Interviewer: What surface does this nanobody cover on its target, the ribonuclease VapC?

Designer: A helical patch where leucines, alanines and a valine lie among polar and charged residues. Every structure and outcome here is a model's prediction, with nothing measured experimentally.

Interviewer: The target sequence is: MLRYMLDTNICIALLKGRAQKLQNRCNEEAAGLCISSITLYELQTGVEKSRMRVKSQALLHALLANLPVTGFDEAAAVHSGEIRGHLEKQGTPIGPCDTLIAGHARSTGLIIVTDNEKEFRRVDGLIVENWLRV

The starting nanobody, numbered sequentially rather than by an antibody scheme, is: QVQLVESGGGLVQAGGSLRLSCAASGFTGRILATAWYRQAPGKEREWVAAIYSYGGLTRYADSVKGRFTISRDNAKNTVYLQMNSLKPEDTAVYYCNVLTDGSGFETDEYWGQGTQVTVSA

Predicted complex (target, then binder):
Amino acid sequence: MLRYMLDTNICIALLKGRAQKLQNRCNEEAAGLCISSITLYELQTGVEKSRMRVKSQALLHALLANLPVTGFDEAAAVHSGEIRGHLEKQGTPIGPCDTLIAGHARSTGLIIVTDNEKEFRRVDGLIVENWLRV
Amino acid sequence: QVQLVESGGGLVQAGGSLRLSCAASGFTGRILATAWYRQAPGKEREWVAAIYSYGGLTRYADSVKGRFTISRDNAKNTVYLQMNSLKPEDTAVYYCNVLTDGSGFETDEYWGQGTQVTVSA
């Protein structure tokens, strides 16, 4: 049963190998982890911009072998639109892709794992954890 | 023991075609990507094309798009580079490059010994 959705920055930390405690926690929770297809889109964008495209693509594929990708669907889109509209009306927007990821996590009842707690906690009905903080 | 064997190189007239093969054996990790690189005398090795295990995704350098096609035969564990409309500028030693799973989120990299392609005017 999926329980946690990792945001893009957490995935980048895993790819760079700089967070042993993060990797250990991900191994402990492995059966419950996923990423949004929006995160895949962001990671693929990074691959396309990389000077080491072949190696960067292979690293992304190694990550995906251990992290299921959840498709961004109609329910995710409705939640994301509500979040964006609400936050813009309040004058406290968050990044466009973060908005999509937040709506995706909320629409599926998943806990978002991020190092950007300040922004994600602006989203009502979203449980936020940070696995990089001591 | 890991081995990569390139074949299919040779001499061909401009406008002609060749098909290169990269046969892989002895790998214990998953193959994530196979790529072709080439190196002309006095120049740096340059990337040509890649095929990835994920979704069969393919990529090409701008200089070869529309002329070269990379493909894989999983039953033979072999990757092919079909080279059409060859130009003298395509003259180089062509190298096969394989990336596999490594420890953690790292990859291991392997190179073949290369096969010569010579395109005459």

What does Tyr52Trp/Arg59Tyr do to it?

Designer: In the binder's CDR2, Tyr52 rests against the target's Val54, Gln57 and His61, and Arg59 forms a salt bridge with its Glu48. Predicted binding is weaker, with no reliable pose. Crowding at 52 or the lost charge pair could be responsible.

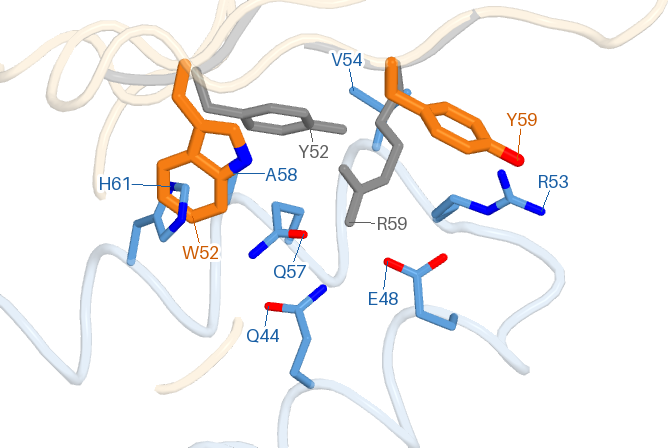
Tyr52Trp/Arg59Tyr is overlaid on the earlier pose near Glu48, Val54 and His61, with old side chains gray, new ones orange and target residues blue. The close-ups each come from a single predicted structure, whose polar contacts are dashed; a bond that most other predictions lack is treated as absent in the text.

Interviewer: And Leu32Lys/Phe105Tyr?

Designer: Leu32 in CDR1 touches the target's Ala58 and Ala62, while Phe105 in CDR3 meets its Leu14, Gln23 and Leu63. The pair weakens predicted binding and leaves the placement uncertain. Both edits bring polar groups to largely nonpolar contacts, so either may be costly.

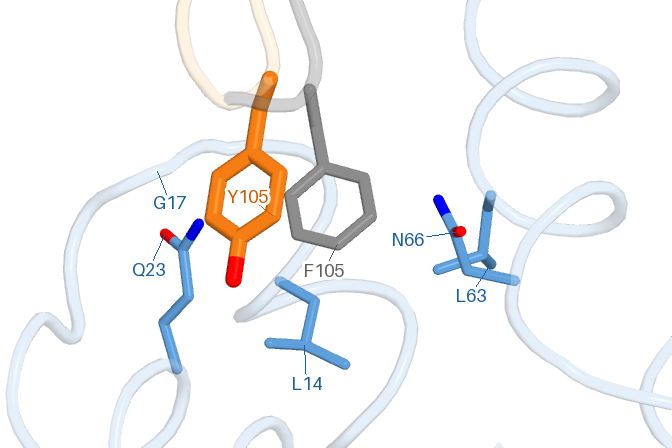
Phe105Tyr is overlaid on the earlier pose near the target's Leu14, Gln23 and Leu63.

Interviewer: What about Leu32His/Arg59Lys?

Designer: These replace the leucine on the two target alanines and the arginine paired with Glu48. Binding is predicted to be weaker, without a dependable pose. Histidine may suit the alanines poorly, or lysine may bridge less well despite keeping the charge.

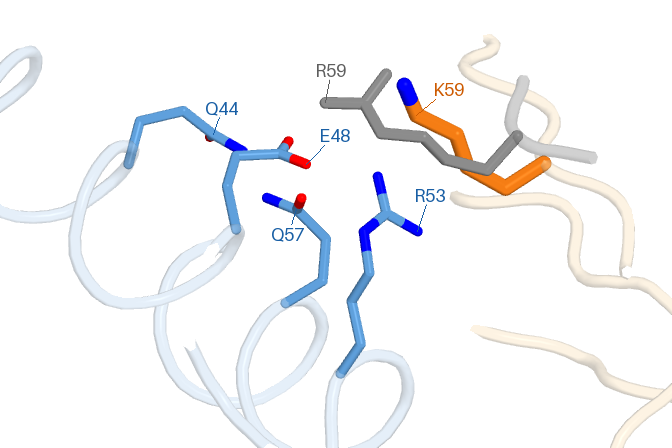
Arg59Lys is shown with the target's Glu48, Arg53 and Gln57.

Interviewer: How does Asp101Trp fare?

Designer: Asp101 in CDR3 only grazes the target's Ala62. Predicted binding is about the same, so the starting sequence stays the best design so far. The pose is too uncertain to say what the tryptophan touches.

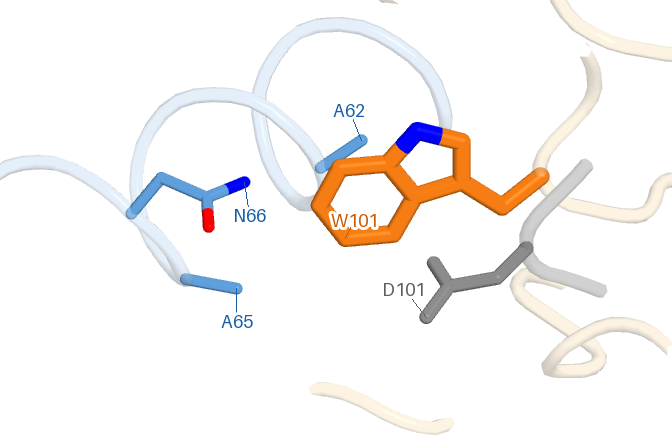
Asp101Trp is shown with the target's Ala62, Ala65 and Asn66.

Interviewer: And Tyr54Phe?

Designer: The binder's Tyr54, in CDR2, lies against the target's His61 and Leu64. Predicted binding weakens, and no clear pose emerges. Only the hydroxyl is removed, which suggests it matters, though the contacts don't show why.

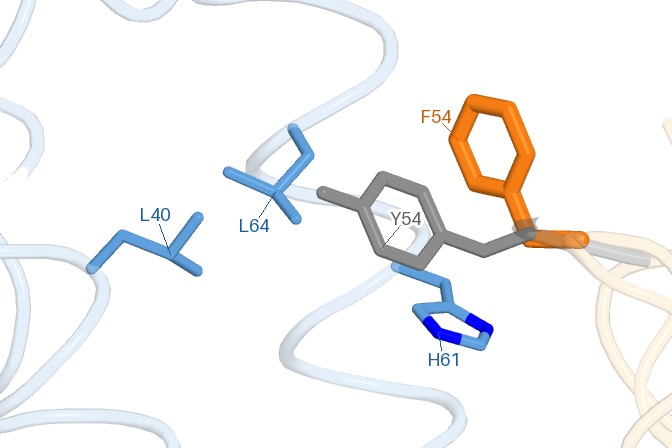
Tyr54Phe is shown with the target's Leu40, His61 and Leu64.

Interviewer: What happens with Tyr52Phe/Phe105Leu?

Designer: Tyr52 sits on the target's Val54, Gln57 and His61, and Phe105 on its Leu14, Gln23 and Leu63. Predicted binding is stronger, making this the best design so far. Phe52 keeps the same partners, Leu105 trades Gln23 for Ala62, and the binder's Leu99 loses the target's Ala58. A better nonpolar fit is plausible, but neither edit can take the credit alone.

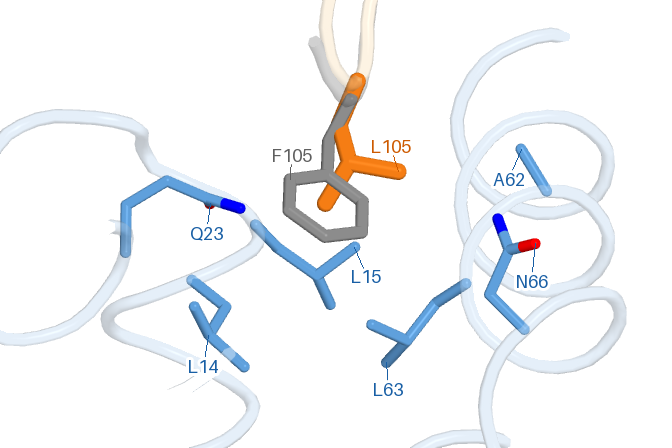
Phe105Leu is shown with the target's Leu14, Gln23, Ala62 and Leu63.

Interviewer: What does Leu32Ile do on that background?

Designer: It changes the shape of the side chain over the target's Ala58 and Ala62. Predicted binding is much weaker, with no trustworthy pose. Isoleucine is similarly hydrophobic but branches nearer the backbone, so shape probably matters here.

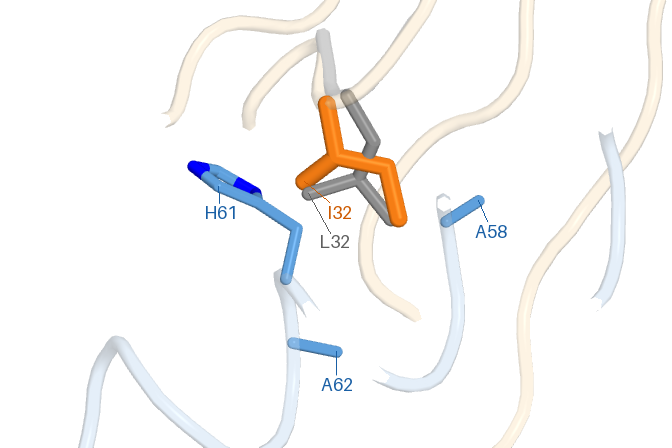
Leu32Ile is shown with the target's Ala58, His61 and Ala62.

Interviewer: And Asp101Leu?

Designer: This replaces the aspartate that skims the target's Ala62. The prediction is for stronger binding, and the edit joins the best design so far. Leu101 settles against Ala62, whose methyl group likely suits it better than a carboxylate. Tryptophan brought no gain earlier, so hydrophobicity alone may not suffice.

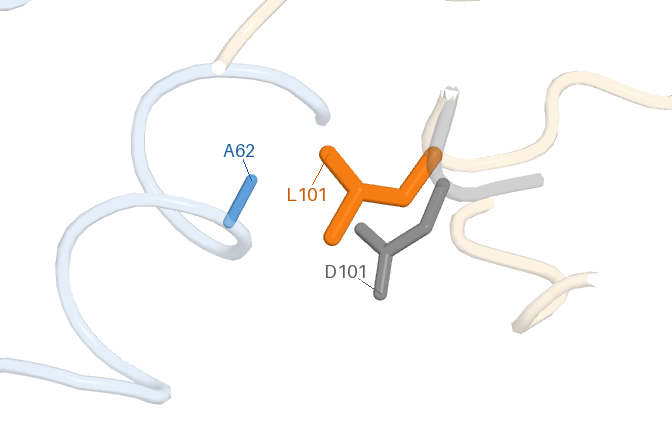
Asp101Leu is shown with the target's Ala62.

Interviewer: What about Phe52Val?

Designer: The binder's Phe52 now spans the target's Val54, Gln57, Ala58 and His61. With valine, predicted binding becomes far weaker and the pose is unresolved. Such a short side chain probably cannot cover that stretch of helix.

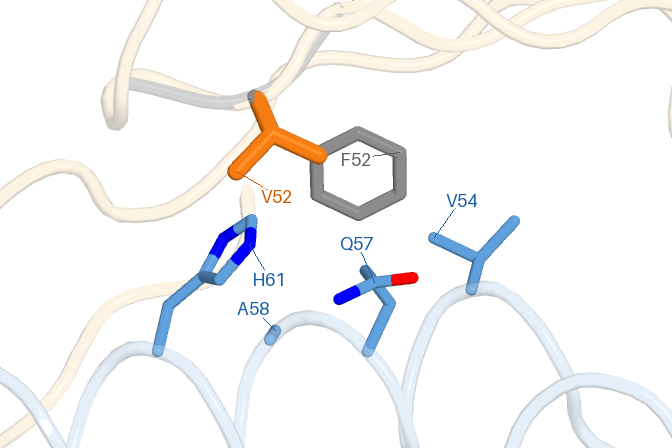
Phe52Val is overlaid on the earlier pose beside the target's Val54, Gln57, Ala58 and His61.

Interviewer: How does Tyr54Thr/Leu105Thr do?

Designer: The binder's Tyr54 contacts the target's His61 and Leu64, and Leu105 now contacts its Leu15, Ala62 and Leu63. Much weaker binding is predicted, with no settled placement. Small, polar threonines presumably give up nonpolar contact, though their separate effects are unknown.

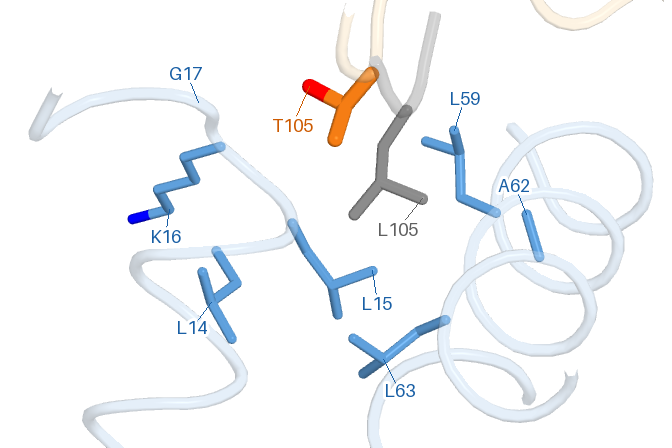
Leu105Thr is shown with the target's Leu15, Ala62 and Leu63.

Interviewer: And Arg59Met?

Designer: It removes the salt bridge to the target's Glu48. Predicted binding hardly changes, and the edit is not kept. Met59 lies against the target's Arg53 and Gln57, while the binder's Tyr54 loses Leu64. New packing may offset the lost charge pair, so that loss alone need not explain the earlier designs with edits at 59.

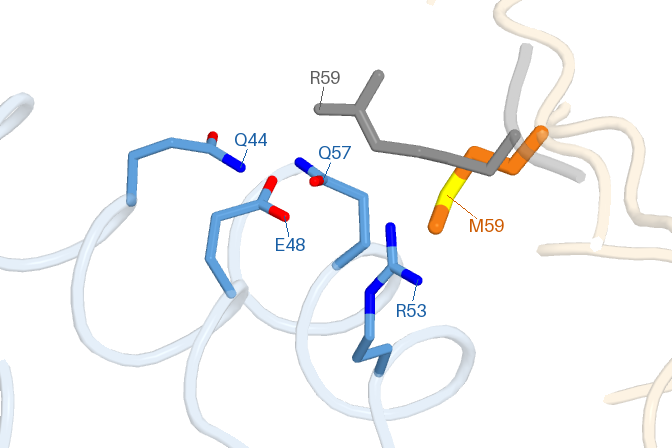
Arg59Met is shown with the target's Glu48, Arg53 and Gln57.

Interviewer: What does Leu99Phe do?

Designer: Leu99 in CDR3 leans on the target's Val54 and Lys55. Predicted binding stays level, so leucine remains. Phe99 keeps both partners, and the binder's Ala35 gains contact with Val54. The site apparently accommodates a ring without rewarding it.

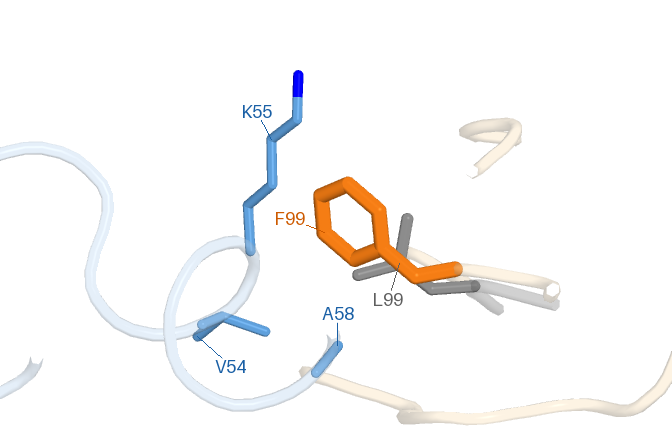
Leu99Phe is shown with the target's Val54, Lys55 and Ala58.

Interviewer: And Gly55Asp?

Designer: Gly55 in CDR2 has no consistent contact with the target. Predicted binding is much stronger, and this becomes the best design so far. Asp55 only brushes the target's His61, too little to explain the gain. It might steady the loop or interact electrostatically with the histidine, but that is conjecture.

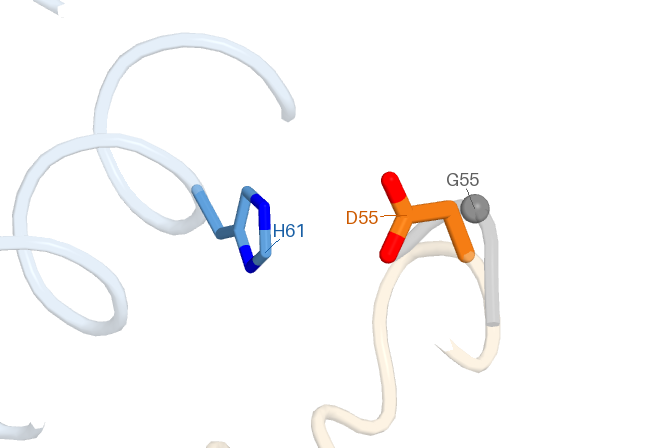
Gly55Asp is shown with the target's His61.

Interviewer: What about Arg30Pro?

Designer: Arg30 in CDR1 just reaches the target's Ala65. There is no appreciable change in predicted binding, and arginine stays. Pro30 makes no lasting contact, suggesting that this peripheral side chain contributes little.

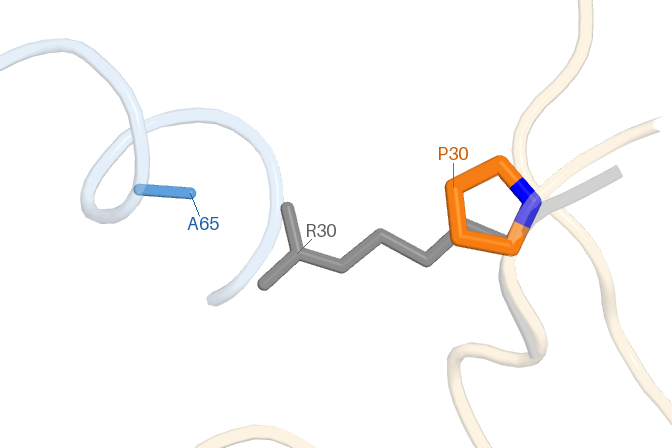
Arg30Pro is shown with the target's Ala65.

Interviewer: How does Phe52Leu fare?

Designer: It replaces the ring covering the target's Val54, Gln57, Ala58 and His61. Predicted binding is far weaker, and the binder has no convincing pose. Together with the valine result, this suggests a need for a flat aromatic face that aliphatic chains cannot supply.

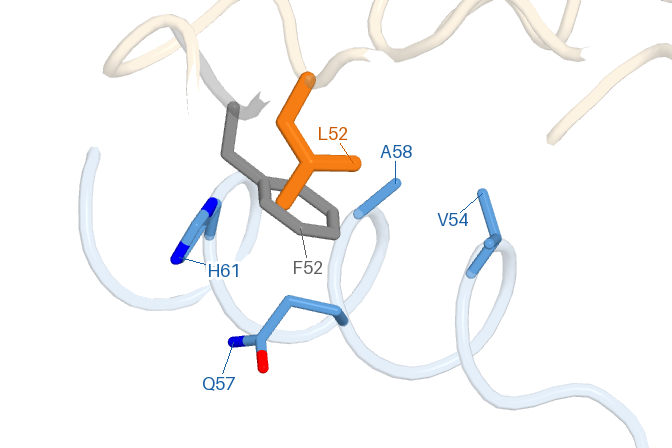
Phe52Leu is shown with the target's Val54, Gln57, Ala58 and His61.

Interviewer: And Phe52Tyr/Ser103Pro?

Designer: Phe52 covers that same stretch, while Ser103 in CDR3 has no regular target partner. Predicted binding comes out weaker. Tyr52 keeps the ring's contacts and Pro103 adds none, but the binder's Leu105 loses the target's Leu63. Proline may reshape the loop, or the hydroxyl may be unfavorable; this design cannot separate the two.

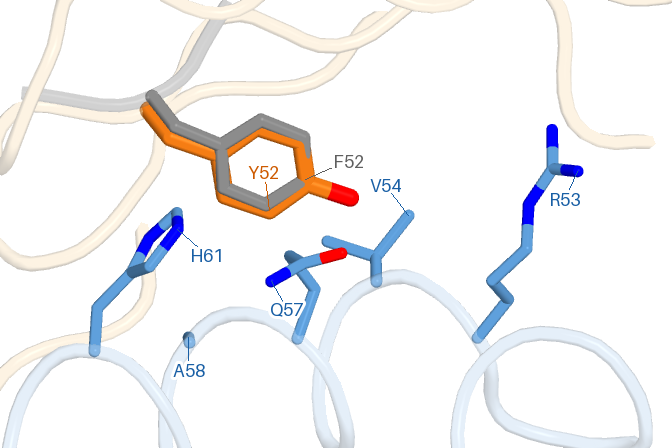
Phe52Tyr is shown with the target's Val54, Gln57, Ala58 and His61.

Interviewer: What happens with Leu57Pro?

Designer: The binder's Leu57, in CDR2, rests on the target's Gln57. The edit makes predicted binding much weaker. Pro57 has only a glancing contact with His61, although the binder's Arg59 gains a hydrogen bond to Gln57. Lost packing and a constrained backbone probably outweigh that bond.

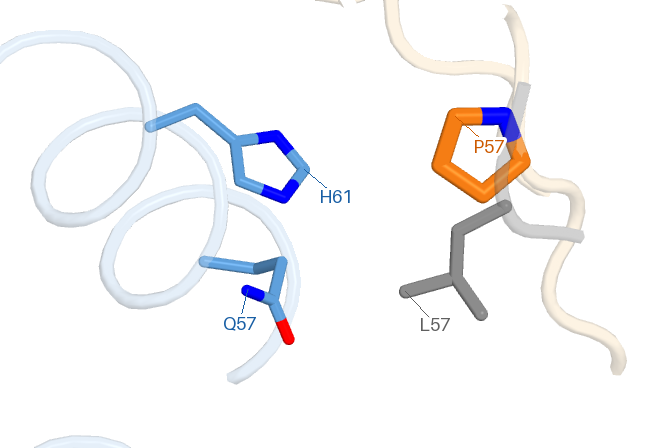
Leu57Pro is shown with the target's Gln57 and His61.

Interviewer: Which design is best overall?

Designer: The one carrying Tyr52Phe/Gly55Asp/Asp101Leu/Phe105Leu. Its predicted binding is much stronger than the starting nanobody's, with moderate confidence in the modelled interface. Its sequence is: QVQLVESGGGLVQAGGSLRLSCAASGFTGRILATAWYRQAPGKEREWVAAIFSYDGLTRYADSVKGRFTISRDNAKNTVYLQMNSLKPEDTAVYYCNVLTLGSGLETDEYWGQGTQVTVSA

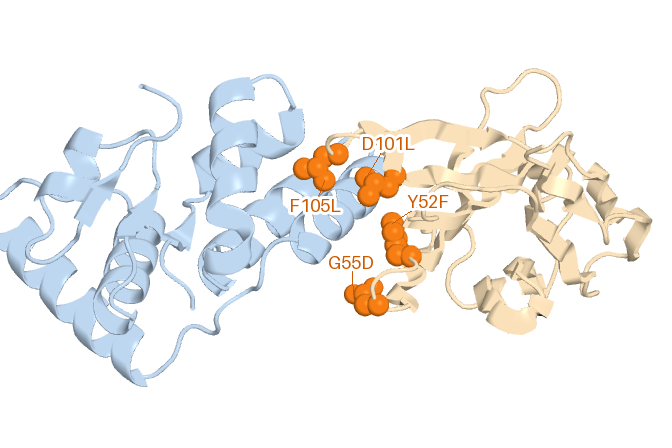
The whole final complex is shown with the target pale blue, the binder pale orange and side chains that differ from the start as orange spheres.

Interviewer: What does this target want from a binder?

Designer: The predictions favor close, largely nonpolar coverage of the helix running from its Val54 to Ala65. On the binder, that means an aromatic ring at 52, phenylalanine in the best design, along with tyrosine at 54 against His61 and Leu64, leucine at 32 on Ala58, and leucine at 57 on Gln57. Framework residues and CDR3 help too: Trp47 and Leu99 meet the target's Val54, and Thr107 meets its Leu59.

They also favor leucine at 105, against the target's Leu15, Ala62 and Leu63, though its gain comes paired with Phe52. Leucine at 101 and aspartate at 55 each strengthen predicted binding, yet neither is a firm contact in the final model. Position 59 accepts either arginine, which pairs with Glu48 but sits near the like-charged Arg53, or methionine.

The predictions argue against aliphatic residues at 52, isoleucine at 32, removing the hydroxyl at 54 and proline at 57. Polar replacements at 32 and 105 also look unfavorable, though that evidence comes only from paired edits.